A minibinder against ribosomal protein bL25

The starting design is a 73-residue, three-helix minibinder that lays its second helix across the large ribosomal subunit protein bL25, with the other two helices making contacts on either side.

Target sequence: MATTIKLEGEARSEFGKGVARRLRVANKIPATIYAGGEEPAFVTLPMRETTLALRHTNALFTIAFDGNTKMAVVKDVQKNPVKRIIEHVDFLEVKAGEKIDVEVPVFVEGTPKGAAVAFVDIQELKVRADVANLPEKIVVSVEGLTDGTKVFAKDVVLPEGVELDVEDPEESVVTVEVPEDASESTAAPEAAAPAADAAAPAADAK

Starting design: PHPNFNVEYFAEEAMREFYEYYEDEYEENGGEEFSREETLELMFSYMYNFSFFKGFSEEEMERLERELIRVLQ

The predicted pose of the binder on its target:
């Protein structure tokens, strides 16, 4: 289910490093709401609610400030990873009923067969969805898949109402293979345990 | 959700890191001390960021918030 979040903010007209610090002392985050070619809205948002909301990928925000209400999605989160602080949040205004292209994180679940391991070839998958129905994640099952199996973008199961929007639908999203260091499974010796090793020098022929 | 969440451990870590963070803010504030109320607000503001960077769930953050309140009494 798509996540919709309401934030209550305040318009702001002061900017700069000292203002951002004073906002943090007041438990607020500075933010900007961009509206494609129009003047952006500059707001402050409550720290607690905003940091919780930013945990959701592709959430739809309803931001209320000064008697106005804007629907938006997160465009960028400006972070200082050394100090572990969020410095500023950029939003992109969207409209009800609009379909947009978003990137959705890919996660793997399940256990491949044997010593095989799943590798995520594409960390995020581009999809098109209604702003009220944006997926937070895409889960790809690798349960029981064997060495050499690839899951292509076209074969990924998407939530209802979400459309794949990639350039190459035959591009691999997940690859299941046995890592070189783990290729010595006990199952392989059993499969090769035909006495044919003694009689199969032809397996060495190239 | 954090796979190895331990509220007492992370409360101690957050407090240690907050003291370093506070020192940086103090310098940027021109060497002027924050009031007690401002310091508490800054600490909780930092804790919300700490939770965000650690990837804590809402429940985990709420538990951390309660633990910090308990410790600071």
């Amino acid at each position: 289910m798509a996540t919709t979040i309401k934030l209550e903010g305040e318009a702001r007209s002061e900017f700069g490093k000292g203002v951002a610090r004073r906002l943090r002392v007041a438990n607020k985050i500075p933010a900007t709401i961009y509206a494609g070619g129009e003047e952006p809205a500059f707001v402050t948002l409550p720290m607690r609610e905003t940091t919780l909301a930013l945990r959701h990928t592709n959430a739809l925000f309803t931001i209320a400030f000064d008697g106005n209400t804007k629907m938006a999605v997160v465009k960028d989160v400006q972070k200082n990873p050394v100090k572990r602080i969020i410095e500023h949040v950029d939003f992109l205004e969207v409209k009800a009923g609009e379909k947009i292209d978003v990137e959705v994180p890919v996660f793997v679940e399940g256990t491949p067969k044997g010593a095989a391991v799943a590798f995520v070839d594409i960390q995020e998958l581009k999809v098109r969805a209604d702003v009220a129905n944006l997926p937070e994640k895409i889960v790809v099952s690798v349960e029981g898949l064997t060495d050499g199996t690839k899951v292509f973008a076209k074969d990924v199961v998407l939530p209802e109402g979400v459309e794949l929007d990639v350039e190459d639908p035959e591009e691999s999203v997940v690859t299941v293979e046995v890592p070189e260091d783990a290729s010595e499974s006990t199952a392989a010796p059993e499969a090769a345990a035909p006495a044919a090793d003694a009689a199969a020098p032809a397996a060495d022929a190239k | 959700p954090h796979p190895n969440f331990n509220v007492e451990y992370f409360a101690e870590e957050a407090m240690r890191e907050f003291y370093e963070y506070y020192e940086d803010e103090y310098e940027e504030n021109g060497g002027e001390e924050f009031s007690r109320e401002e310091t508490l607000e800054l600490m909780f503001s930092y804790m919300y960021n700490f939770s965000f960077f650690k990837g804590f769930s809402e429940e985990e953050m709420e538990r951390l918030e309660r633990e910090l309140i308990r410790v600071l009494q």

The binder's first helix turns glutamates toward a basic patch that includes target Arg21, Arg24, Lys83 and Arg84. The second runs from target Val25 and Asn27 to Ile85 and Ile86, and the third meets target Arg48 and Leu52. All structures and effects on binding described here come from structure prediction, not from laboratory tests. Each round mutates the best design so far, which I call the reference.

Round 1 makes D24M in the first helix, where binder Asp24 only grazes target Lys83. The predicted change in binding is a large decrease. The variant cannot be placed on the target with confidence, and so marginal a contact does not explain why.

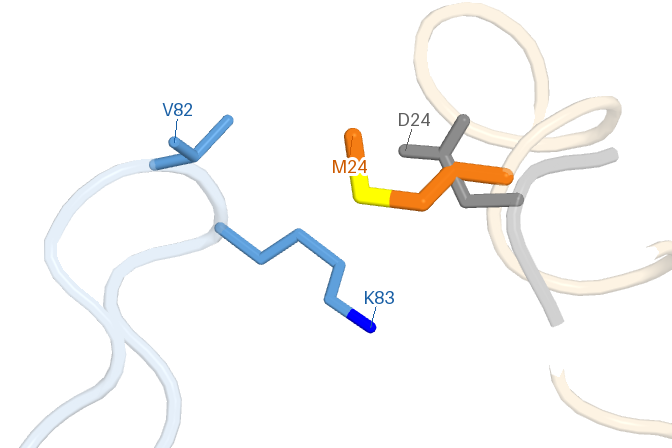
D24M beside target Val82 and Lys83, with the old side chain gray, the new one orange and target residues blue. In every panel, a dashed line is a polar contact in that particular model; a bond that most other predictions lack is treated as absent in the text.

Round 2 tries L42F in the second helix, where the leucine rests against target Arg24 and Val25. Computed binding is much weaker, with no reliable pose. The site may have too little room for a rigid aromatic ring.

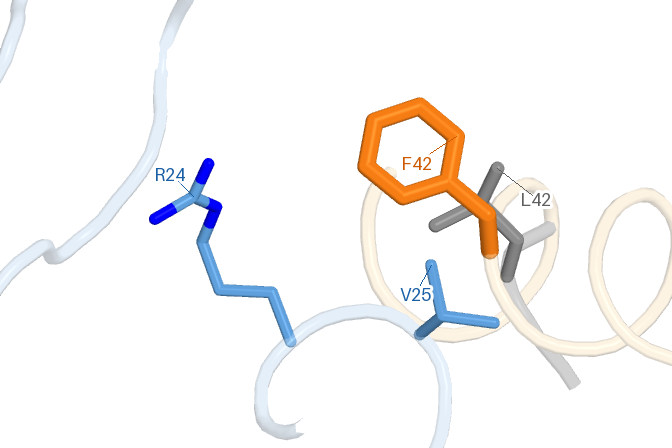
L42F with target Arg24 and Val25.

Round 3 combines S45N/Y48F/M61F/E65M. Binder Ser45 hydrogen-bonds to the backbone of target Arg24, and Tyr48 lies against target Asn27, Met47, Arg48 and Thr51. In the third helix, Met61 touches target Arg48 and Leu52, while Glu65 pairs with that arginine. The set is predicted to strongly disfavor complex formation. No dependable pose emerges, and the four effects cannot be separated.

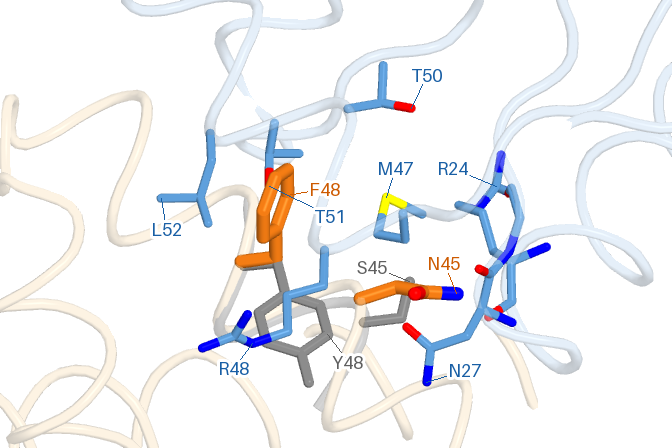
Y48F and S45N overlaid on the reference pose, near target Arg24, Asn27, Met47 and Arg48.

Round 4 makes E41M/Y48K/E62D, replacing the same tyrosine along with binder Glu41, which hydrogen-bonds to target Asn27, and Glu62, which pairs with target Arg48. Modelled binding goes down sharply, and the placement is uncertain. A lysine facing target Arg48 could be repelled, though it is only one of three suspects.

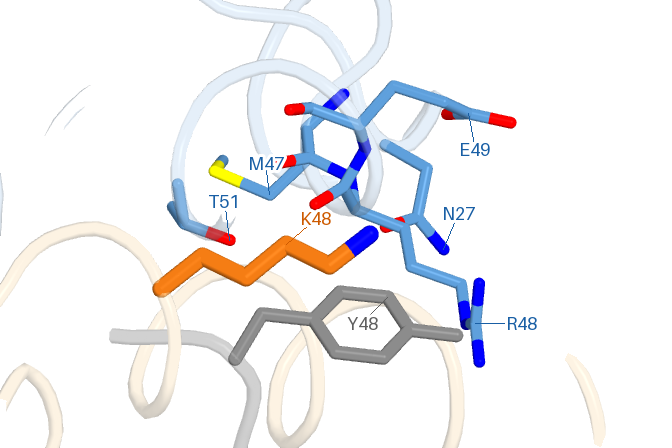
Y48K overlaid on the reference pose, near target Met47, Arg48 and Thr51.

Round 5 brings F34L/F44H/F53Y/E58D. Binder Phe34 and Phe44 brush target Val25 and Asn27, respectively; Phe53 sits on target Lys79, Arg84 and Ile85, and Glu58 on target Leu52. The prediction is a large loss of binding, without a settled pose. Altering three phenylalanines together might disturb the binder's own packing as well as the interface.

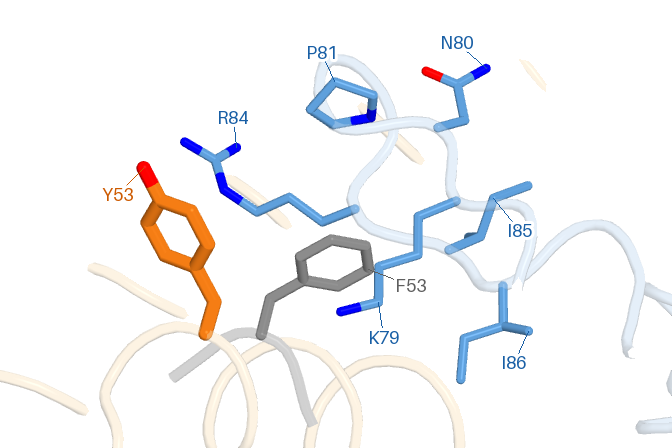
F53Y with target Lys79, Arg84 and Ile85.

Round 6 tests E28Y/N29D/L42W/F52E. Binder Glu28 forms salt bridges with target Lys17, Arg21 and Lys83, and Asn29 grazes that arginine. Binder Leu42 covers target Arg24 and Val25, and Phe52 nestles among target Leu54, Lys79 and Ile86. Binding computes as far weaker, with no trustworthy arrangement. Putting a carboxylate into a largely hydrophobic site is one plausible cost, and the tryptophan's bulk is another.

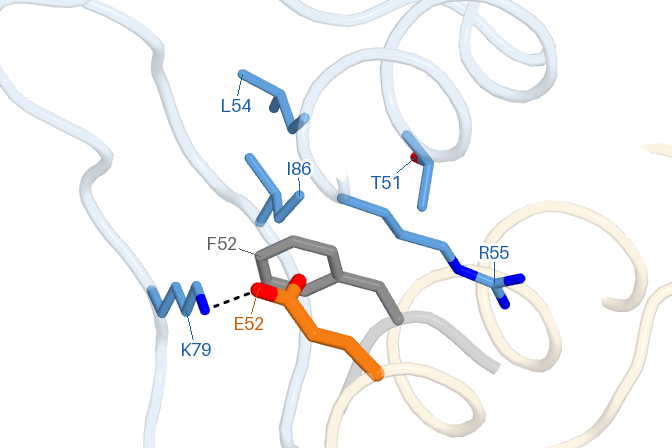
F52E with target Leu54, Lys79 and Ile86.

Round 7 makes F34L/E41P/G55Q. In the binder's loops, Phe34 skims target Val25 and the Gly55 backbone hydrogen-bonds to target Arg55; Glu41 bonds to target Asn27. In the model, these mutations heavily disfavor the complex and leave its geometry unresolved. Proline could distort the second helix, although its effect is not isolated.

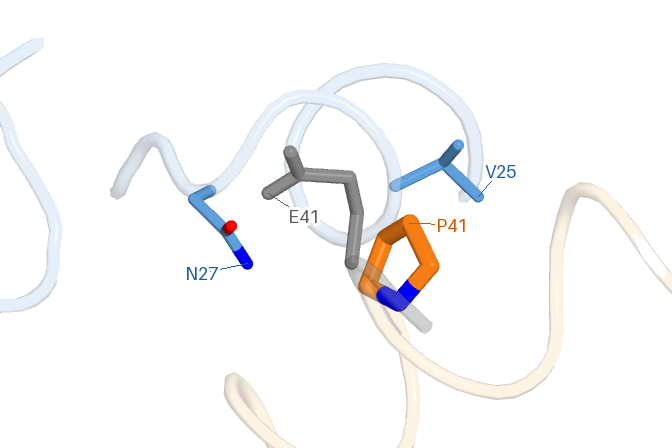
E41P with target Val25 and Asn27.

Round 8 tries F50R in the second helix, where the phenylalanine hardly reaches target Arg84. Predicted binding falls steeply, and no convincing pose remains. I suspect this position supports the binder's own hydrophobic packing, a job that suits arginine poorly.

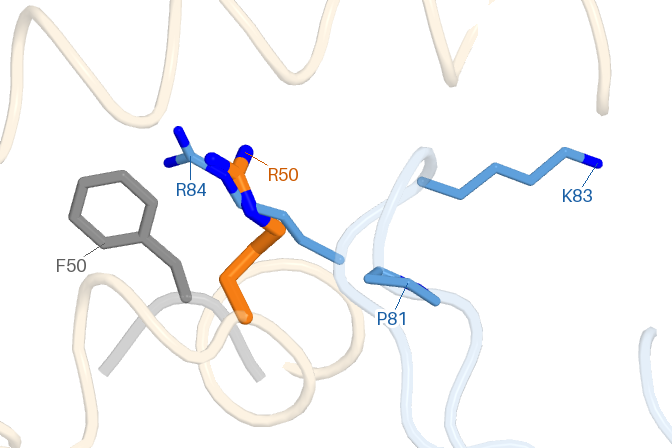
F50R overlaid on the reference pose, near target Pro81, Lys83 and Arg84.

Round 9 applies E28R/E41G/F50L, still to the starting design. It replaces the glutamate paired with target Lys17, Arg21 and Lys83, the one bonded to target Asn27, and the phenylalanine near target Arg84. The predicted change is an increase in binding, and this variant becomes the reference. Binder Gly41 keeps the backbone hydrogen bond to target Asn27, suggesting that the glutamate side chain is dispensable, and Glu65 gains packing against target Arg48. Yet binder Arg28 loses the salt bridges and sits near the like charge of target Lys83, while Leu50 remains peripheral. The contacts do not readily explain the gain, and not every mutation need be helping.

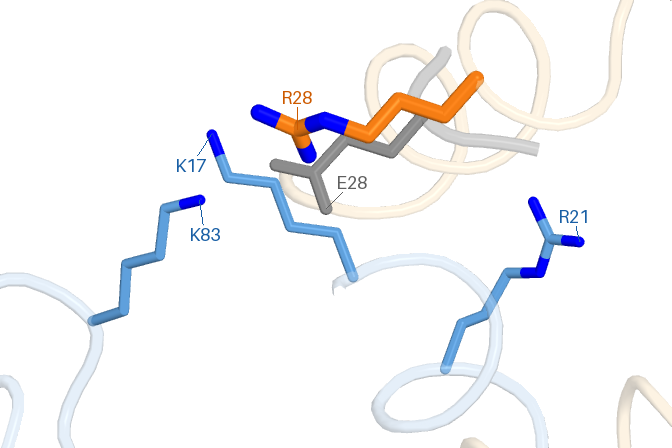
E28R with target Lys17, Arg21 and Lys83.

Round 10 makes P1D/D24M/R28E/F53M. Binder Pro1 has no steady target contact, Asp24 now pairs with target Lys83, Arg28 lies near that lysine, and Phe53 touches target Lys79, Arg84 and Ile85. Computed binding is tighter, and all four mutations carry forward.

Binder Glu28 recovers its salt bridge to target Lys83, Met24 lies along target Val82 and Lys83, and Met53 retains target Lys79 and Ile85. Binder Asp1 stays clear of the interface, Asn29 engages target Arg21, and Glu17 loses its bridge to target Arg84. Restored charge complementarity probably helps, but cannot be singled out. D24M fared badly alone in round 1, so either its effect depends on context or its companions outweigh it.

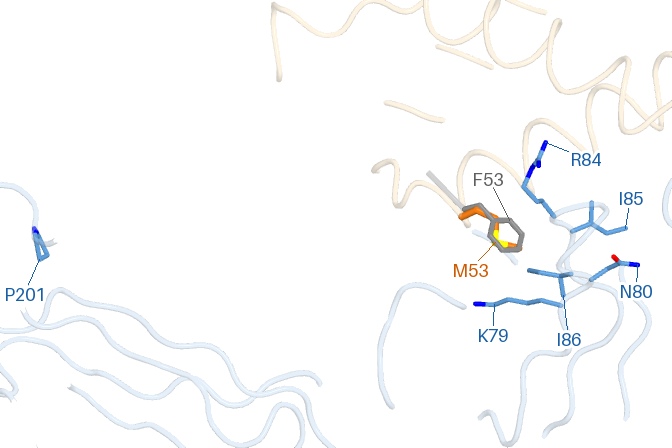
F53M with target Lys79, Arg84 and Ile85.

Round 11 tests E28D/E38K/Y48L/S51Q. Binder Glu28 pairs with target Lys83, Glu38 leans on target Val25, Tyr48 covers target Met47 and Arg48, and the Ser51 backbone bonds to target Arg55. The combination is expected to strongly disfavor complex formation, and it yields no secure pose. Adding positive charge near a basic surface and removing the aromatic ring are both possible causes.

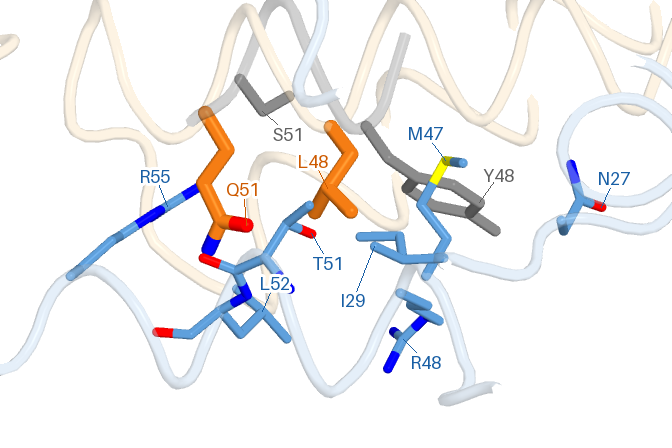
Y48L and S51Q overlaid on the reference pose, near target Met47, Arg48 and Arg55.

Round 12 makes E65W in the third helix, where the glutamate both packs and pairs with target Arg48. Modelled binding goes down. The tryptophan finds no lasting contact, binder Glu62 also loses its bridge to that arginine, and Met61 comes away from target Arg48 and Leu52. The glutamate seems to help hold this whole helix against the target.

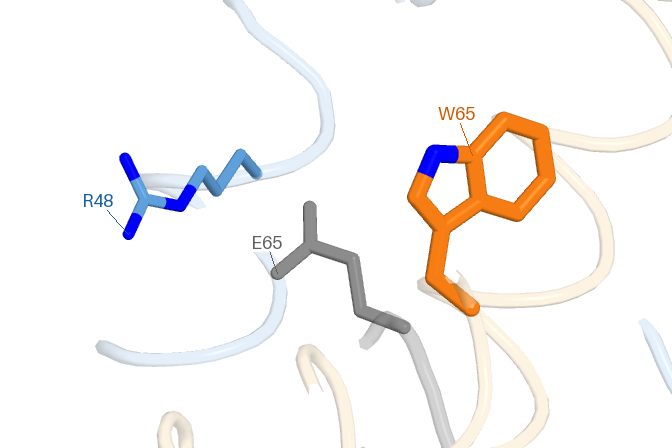
E65W with target Arg48.

Round 13 tries L50F, returning the starting residue to a position where leucine has no steady target contact. The prediction is an increase in binding, making this the new reference. The phenylalanine makes no steady contact either, but binder Glu17 regains its bridge to target Arg84 and Ser45 settles against target Arg24. That serine leaves target Met47, and binder Asn29 lets go of target Arg21. The benefit looks indirect, perhaps through better packing between the binder's helices.

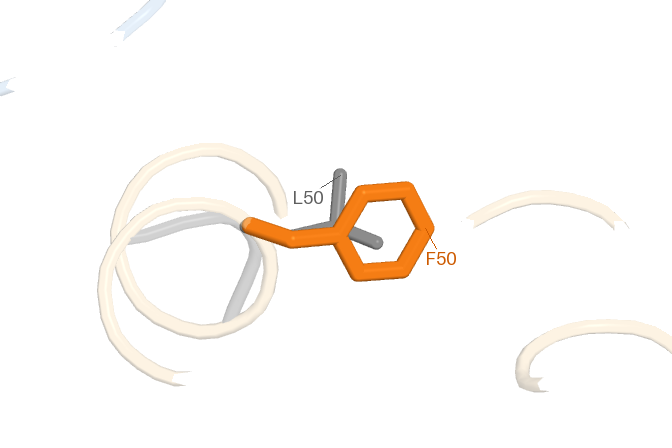
L50F, with no target residue close enough to be drawn.

Round 14 combines M24W/Y48Q/F52Q. Binder Met24 touches target Val82 and Lys83, Tyr48 meets target Met47 and Arg48, and Phe52 sits among target Thr51, Leu54, Lys79 and Ile86. Computed binding is much weaker, and the binder cannot be reliably positioned. Glutamines are probably poor substitutes for two broad aromatic surfaces, though the tryptophan may contribute.

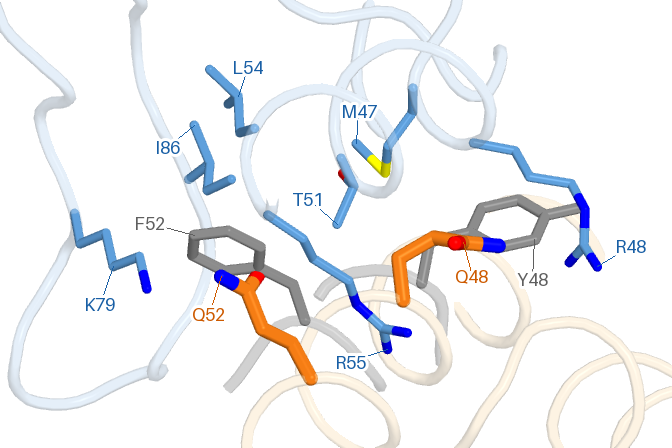
F52Q and Y48Q with target Met47, Arg48, Leu54, Lys79 and Ile86.

Round 15 makes E17I in the first helix, where the glutamate lies against target Arg84 and forms a salt bridge with it. The mutation is predicted to disfavor the complex. Isoleucine scarcely reaches the arginine, and binder Tyr21 trades its contacts with target Arg24 and Ile85 for hydrogen bonds to target Arg84 and the Val82 backbone. Binder Glu25 also loses its bridge to target Arg21, so the original ion pair may keep this helix aligned.

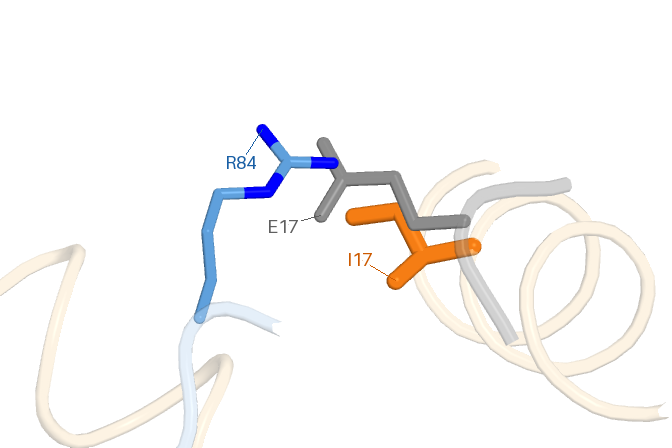
E17I with target Arg84.

Round 16 tests Y21W/M24E/L42S. Binder Tyr21 hydrogen-bonds to target Arg24 and rests on target Lys83 and Ile85, Met24 covers target Val82 and Lys83, and Leu42 covers target Arg24 and Val25. Predicted binding drops. All three replacements make only glancing contacts, and binder Glu25 and Glu28 lose their bridges to target Arg21. A looser fit is the likely cause, with no way to apportion it.

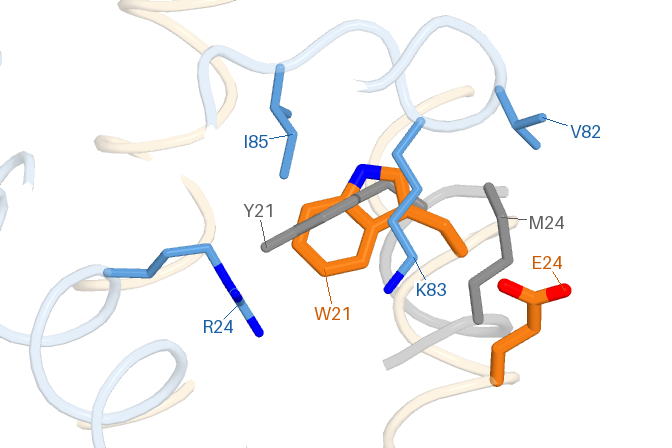
Y21W and M24E with target Arg24, Val82, Lys83 and Ile85.

Round 17 tries E38L early in the second helix, where the glutamate leans on target Val25. The modelled change in binding is a large decrease. Leucine still touches the valine, but binder Tyr21, Leu42 and Ser45 each lose an interaction with target Arg24. A new bridge from binder Glu58 to target Arg48 apparently cannot compensate. The acid may help orient the binder on this basic surface even without a salt bridge of its own.

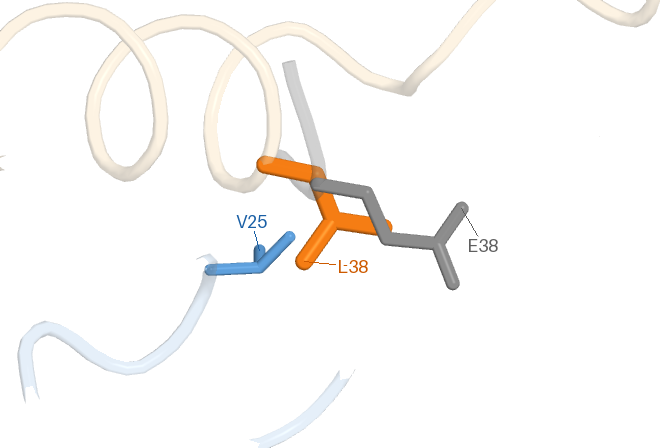
E38L with target Val25.

Round 18 makes S45T. The serine packs against target Arg24 and hydrogen-bonds to its backbone and to target Asn27. Computed binding is essentially unaltered, so the reference stays. Threonine keeps all these interactions, presumably because it retains the hydroxyl and there is room for its extra methyl.

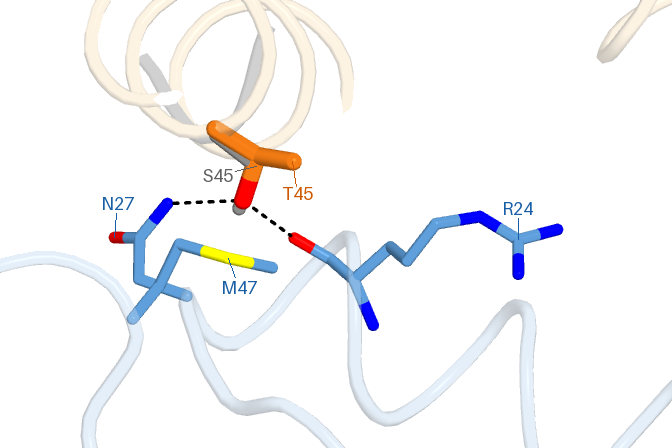
S45T with target Arg24, Asn27 and Met47.

The best design overall is the one from round 13. It differs from the start by P1D/D24M/E41G/F53M and is predicted to bind far better, with a confidently modelled interface.

Final design: DHPNFNVEYFAEEAMREFYEYYEMEYEENGGEEFSREETLGLMFSYMYNFSFMKGFSEEEMERLERELIRVLQ

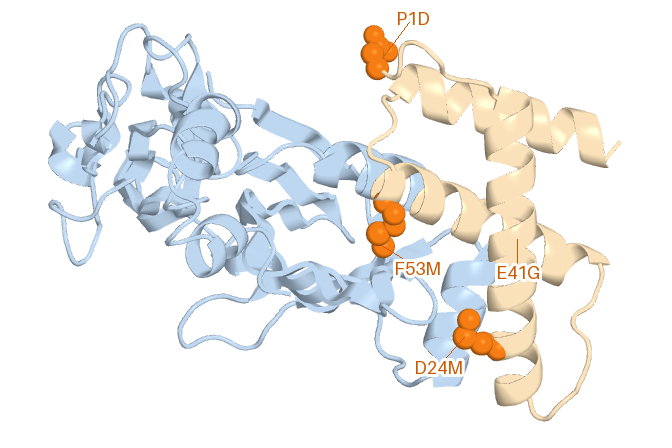
The final complex, with the target pale blue, the binder pale orange and side chains that differ from the start as orange spheres.

Against bL25, the predictions favor a largely hydrophobic central helix flanked by acidic ones. Binder Glu17, Glu20, Glu25 and Glu28 answer target Arg21, Arg24, Lys83 and Arg84, while binder Glu62 and Glu65 hold target Arg48, with Met61 packed alongside. In the center, the preferred binder residues are leucine at 42 over target Arg24 and Val25, tyrosine at 48 over target Met47 and Arg48, and phenylalanine at 52 beside target Leu54 and Ile86, though those two aromatics are only ever mutated alongside other positions. Methionines at binder positions 24 and 53 fit along the target stretch from Lys79 to Ile85, at least in this combination.

Around target Arg24 and Asn27, the predictions favor hydrogen bonds from binder Tyr21, a small hydroxyl side chain at 45 and the backbone at 41, where glycine suffices. They also favor keeping binder Glu38 and Phe50, which matter more than their direct contacts suggest. They argue against aromatic bulk at binder position 42, charged or amide side chains at 48 and 52, and hydrophobic replacements for the glutamates at 17, 38 and 65.